Changing a minibinder against a DUF4232 domain protein

A tryptophan, the only one at the binding site, lies near one end of a long stretch of target strand that is open to backbone pairing. The target is a DUF4232 domain-containing protein from Streptomycetaceae, and the binder is a 78-residue miniprotein. All structures here are computed, and the effect of each change is judged from those predictions, with nothing measured.

Target sequence: MGLRAAAVYVTNCGTSPRKVSGYPLTHVLDEDLNRVEVTVHQGSSITTGIDDPAPTTVELAPGQRATATLVWRNTVTDATVVATTGAFVEITPAKGAPPQLTPMMVDLGNTGKLDVTAWRRSAD

Starting binder: MPAFRRRLRLTLTDPGGDRVDATYTENPEAPPASDFRISTLLFSGSDDAVIALLRRFPRSFRELERLLASGAFDEEEI

In the starting model, the binder's third strand and the loop before it pair with the target from A5 to C13, and two binder helices lie alongside. Each round changes binder residues in the incumbent, the best design so far.

Round 1. The changes are I38P and D47P. I38, in the pairing strand, packs against target V8, V10, I91, P93 and Q100. D47, in the first helix, touches target M1, hydrogen bonds to the L3 backbone and forms a salt bridge with R73. Versus the incumbent, this variant is probably the weaker binder. P38 keeps only its packing on Q100, and P47 only that on L3. Proline lacks a backbone NH and a charge, so either change could be responsible.

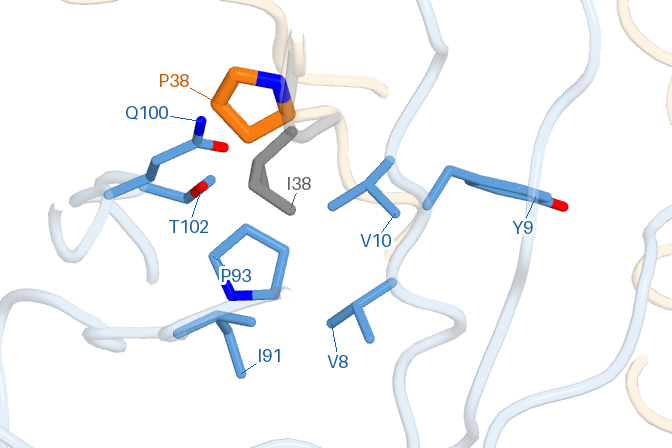
I38P near target V8, V10, I91 and Q100, with the old side chain gray, the new one orange and target residues blue. Dashes in these pictures mark polar contacts in a single prediction; the discussion ignores those that don't recur across predictions.

Round 2. D35N alters a loop residue that pairs with target C13, touches G14 and forms a salt bridge with R18. R62K alters a helix residue resting on target D124. Introduced together, they are predicted to be neutral for binding. The salt bridge goes while their other contacts stay, suggesting that it contributes little. The incumbent stands.

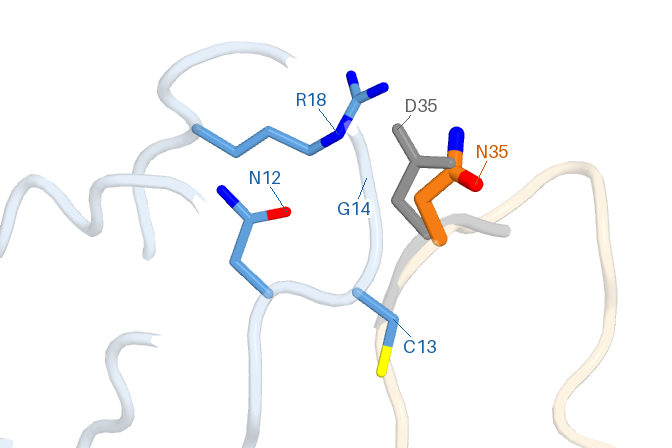
D35N beside target C13, G14 and R18.

Round 3. Next come F36M and F61H. F36 sits among target V10, R18, V20, P93, A94 and A97, while F61 packs on target Y9 and R65. With these changes, the binder appears in the model to bind just as tightly, and neither is kept. M36 loses the two alanines but holds the rest of the pocket, so a flexible hydrophobic side chain seems able to replace the ring. H61 touches target Y9 and S122.

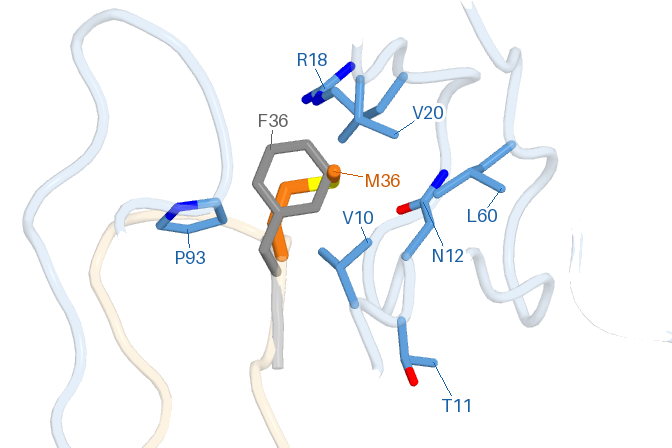
F36M among target V10, R18, V20 and P93.

Round 4. This round combines S39R, L54A and F61P. S39 pairs with the backbone of target Y9, L54 packs on target A5, I50 and T69, and F61 lies on Y9 and R65. The predicted complex seems more tightly bound, and this variant becomes the incumbent. R39 keeps the pairing, despite approaching the like-charged target R65. A54 only grazes its former neighbors, P61 meets target S122 and A123, and binder V50 now packs on target L3, R4 and A5. Smaller side chains may let the helices settle differently, though no single change can be credited.

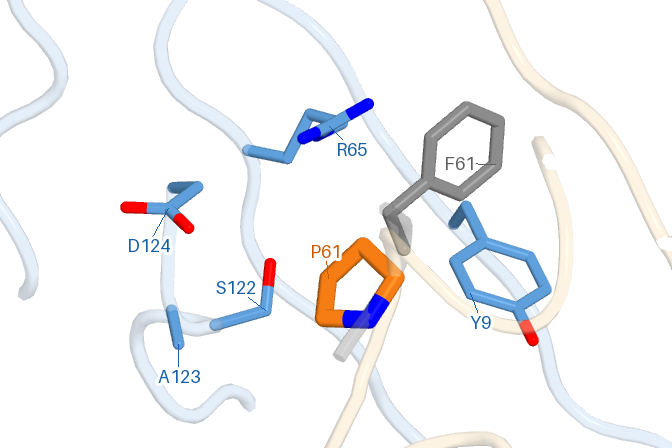
F61P near target Y9, R65, S122 and A123.

Round 5. L41Y changes a strand residue paired with target A7, and R55H a helix residue now just brushing target G49, I50 and D51. Versus the incumbent, the variant is probably a much weaker binder. Y41 keeps the pairing and reaches target Y9, but binder L64 loses Y9 and L42 loses target A6. H55 remains peripheral. The larger ring may displace its neighbors.

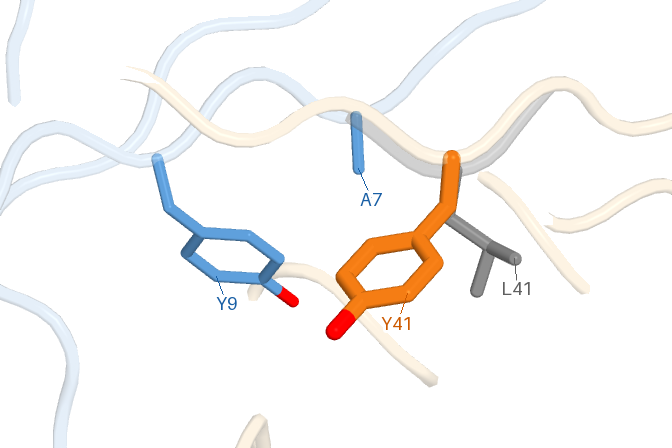
L41Y beside target A7 and Y9.

Round 6. The changes are L42Y, F43I and F57Q. L42 packs on target A6 and W72, F43 pairs with the A5 backbone, and F57 grazes Y9. Together they are a predicted setback for binding. Y42 gains hydrogen bonds to target R4 and D107 but leaves A6, I43 keeps the pairing, and Q57 bonds to target Y9 and R120. Binder P61 and L64 lose packing, so the new bonds may come at the price of poorly seated helices.

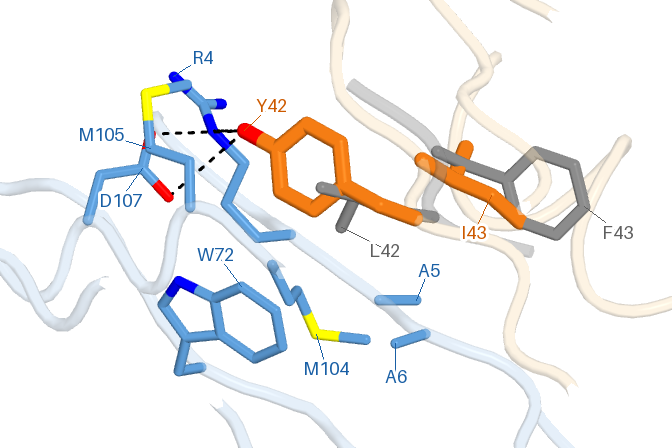
L42Y and F43I near target R4, A5, A6, W72 and D107.

Round 7. L42S replaces the leucine on target A6 and W72, and R59I an arginine that forms a salt bridge with target D51. With both, the binder is expected to bind far less tightly. S42 touches A6 and M104 but no longer W72, and I59 makes only glancing contact. A small polar residue is plausibly a poor cover for the tryptophan, although R59I may share the cost.

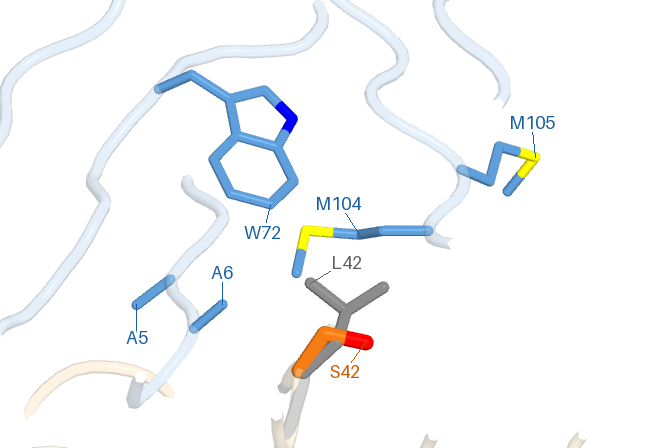
L42S near target A6, W72 and M104.

Round 8. R37F changes a strand residue that pairs with target T11 and packs on C13. P58A changes one lying loosely over target A7, Y9, T67 and T69. The modelled complex seems just as tightly bound, and the incumbent stays. F37 makes the same contacts as arginine, and A58 remains loose. Pairing uses the backbone, which may explain why such different side chains serve at 37.

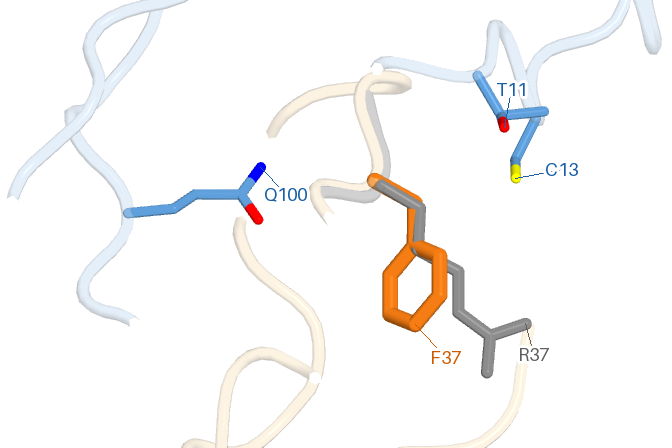
R37F beside target T11 and C13.

Round 9. R39W replaces the arginine paired with target Y9 and close to R65, while R55Y replaces the one skimming target G49 to D51. Versus the incumbent, this is probably the weaker binder. W39 removes the like-charge pair, packs on Y9 and R65, and hydrogen bonds to target T11. Y55 still only skims, and binder P61 loses target S122. These mostly favorable contacts do not explain the result.

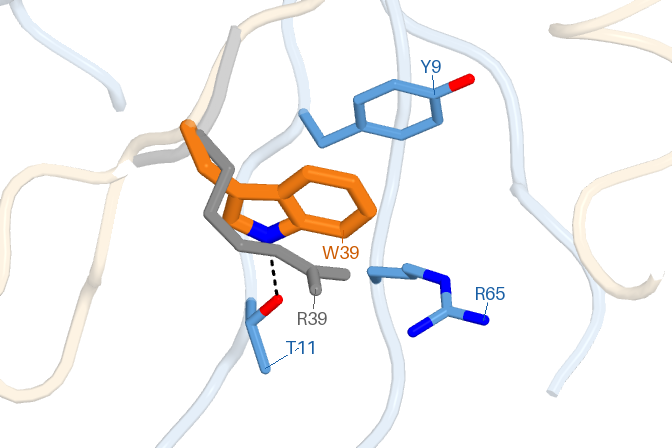
R39W among target Y9, T11 and R65.

Round 10. The changes are P31A, F43N and F57L. P31, in a loop, rests on target Q100, F43 pairs with A5, and F57 grazes Y9. In this binder they are predicted to be a large setback. A31 has no lasting target contact, N43 and L57 repeat the old contacts, and binder L64 loses Y9. The two phenylalanines may support the binder's own fold, a role that target contacts would not reveal.

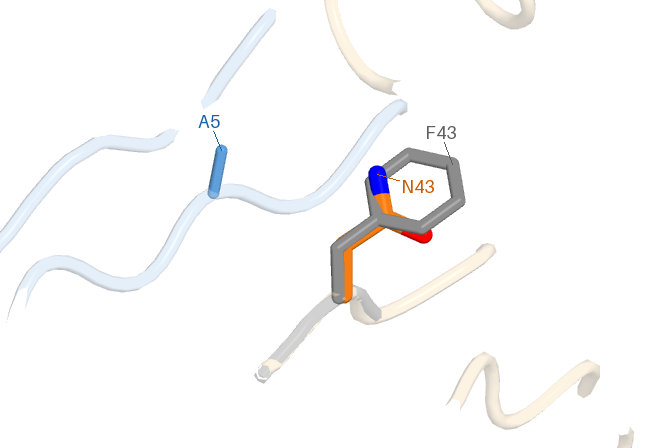
F43N opposite target A5.

Round 11. R5Y changes a first-strand residue with no lasting target contact, and P31L the proline on target Q100. With them, the binder appears in the model to bind more tightly, and both are carried forward. Y5 packs on target L101 and P103 and hydrogen bonds to the L101 backbone. L31 stays on Q100, and binder N27 gains hydrogen bonds to Q100 and L101. Tyrosine suits this patch, with a ring for the nonpolar side chains and a hydroxyl for the backbone, but L31 may also help.

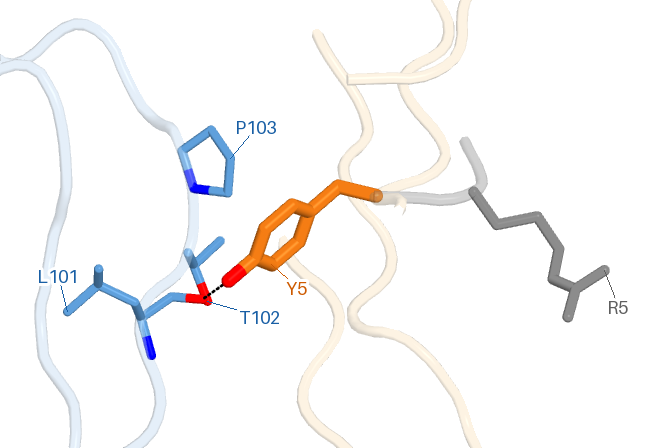
R5Y against target L101, T102 and P103.

Round 12. D35K reverses the charge facing target R18, and F43K changes the residue paired with target A5. The predicted complex seems much more loosely bound. Both lysines keep their backbone pairing, but K35 lies against R18 without a salt bridge, and binder N27 loses its bonds to Q100 and L101. Since asparagine was tolerated at 35, the likelier causes are the added positive charge or the loss of F43.

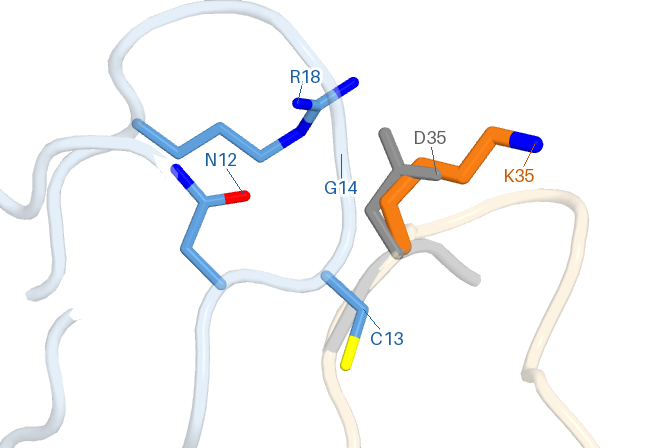
D35K beside target C13, G14 and R18.

Round 13. F43H, opposite target A5, comes with I51A, in a helix residue packed on target L3 and G49. Versus the incumbent, the variant is probably far weaker at binding. H43 preserves the pairing, but A51 scarcely reaches the target. Both changes reduce hydrophobic bulk where strand and helix meet the target, which may loosen this end.

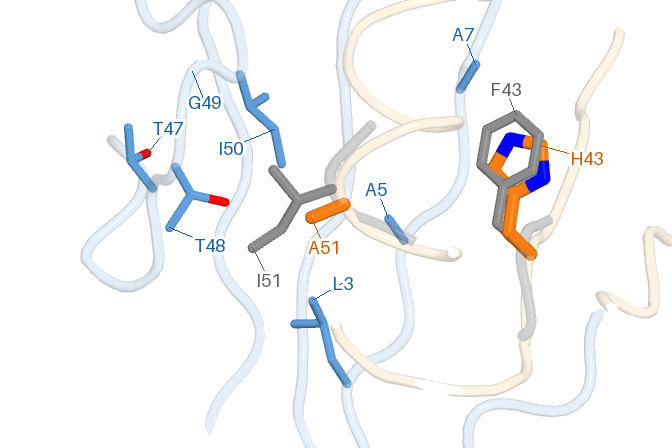
I51A and F43H near target L3, A5, G49 and I50.

Round 14. L42P replaces the leucine on target A6 and W72. D47G replaces the aspartate that touches target M1, bonds to the G2 and L3 backbone and forms a salt bridge with R73. Introduced together, they are a large predicted setback. P42 touches only target M104, and G47 merely brushes L3. Two anchors are lost at once, and proline in a strand and glycine in a helix may also destabilize the binder.

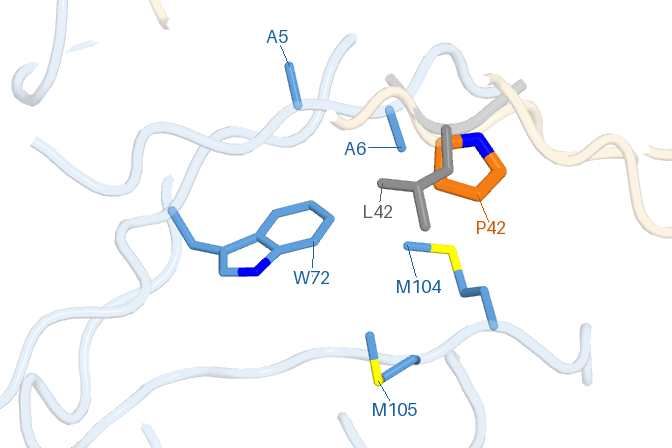
L42P near target A6, W72 and M104.

Round 15. R59A removes an arginine that forms a salt bridge with target D51 but lies near R120. F73Y changes a loop residue without lasting target contact. The binder is expected to bind just as tightly, so the incumbent remains. A59 hardly touches the target, and Y73 stays clear. The bridge seems dispensable, perhaps because the nearby positive charge offsets it.

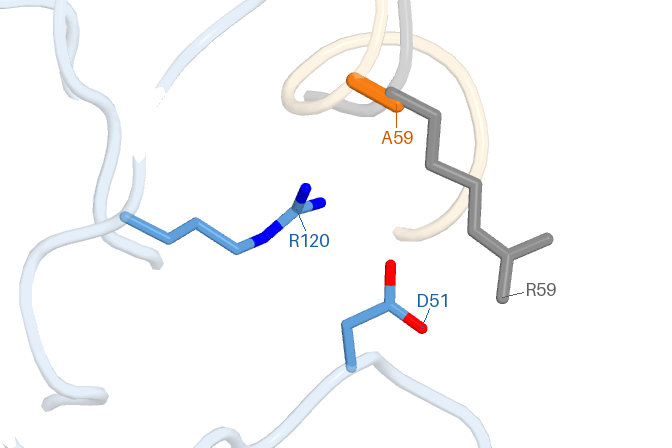
R59A near target D51 and R120.

Round 16. The changes are R37K, F43Y and R59V, at residues that respectively contact target T11 and C13, pair with A5, and bridge to D51. The modelled complex seems far more loosely bound. K37 keeps its pairing but loses C13, Y43 pairs with and packs on A5, and V59 only grazes target Y9. Earlier tolerance at 37 and 59 casts suspicion on the added hydroxyl at 43. Valine, which is branched and suits helices less than alanine, could also contribute.

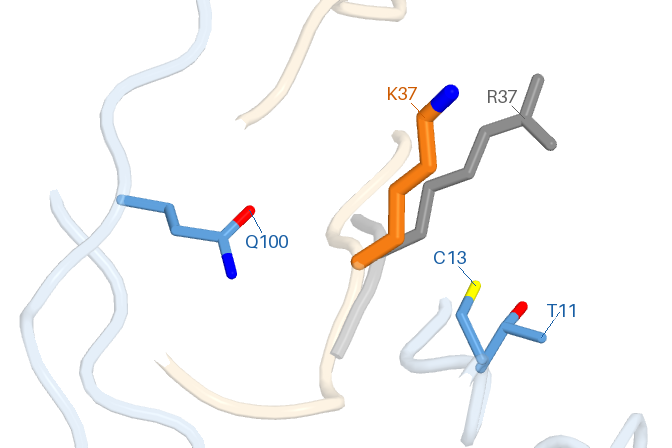
R37K beside target T11 and C13.

Round 17. F36H changes the residue in the pocket of target V10, V20 and P93, and V50P the helix residue on target L3, R4 and A5. Versus the incumbent, this variant is probably a much weaker binder. The prediction yields no reliable bound arrangement, so new contacts cannot be assigned. Histidine may be too polar for a pocket that accepts methionine, or proline may distort the helix.

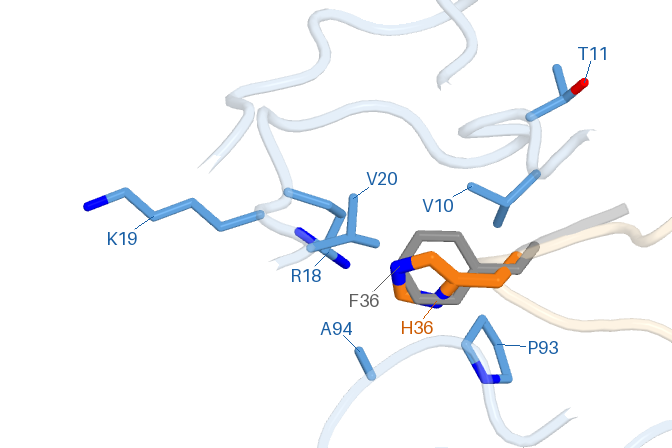
F36H with target V10, R18, V20 and P93.

The best design is that of round 11, carrying R5Y, P31L, S39R, L54A and F61P. It is predicted to bind far better than the starting binder, and its interface is modelled with confidence.

Final binder: MPAFYRRLRLTLTDPGGDRVDATYTENPEALPASDFRIRTLLFSGSDDAVIALARRFPRSPRELERLLASGAFDEEEI

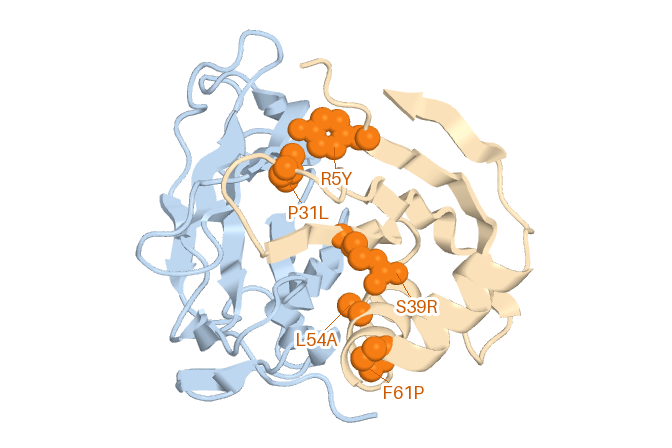
The final complex, with the target pale blue, the binder pale orange and side chains that differ from the start as orange spheres.

The predictions favor a binder that pairs residues 35 to 43 with the target backbone from C13 to A5 and anchors that strand with hydrophobic side chains. These are phenylalanine or methionine at 36 for the V10, V20 and P93 pocket, and leucine at 42 for A6 and W72. They also favor keeping F43, since every variant replacing it fares worse, though always alongside other changes. Near target L3, binder V50 and I51 supply nonpolar packing and D47 supplies polar bonds. The favored combinations add small residues at 54 and 61 with arginine at 39, and tyrosine at 5, against target L101 and P103, with leucine at 31.

The salt bridges from binder positions 35 and 59 look optional, and 37 accepts an aromatic ring. The predictions argue, always from combined changes, against proline at 38, 42, 47 or 50, lysine facing target R18, and large aromatics at 39, 41 or 42, even when these add contacts.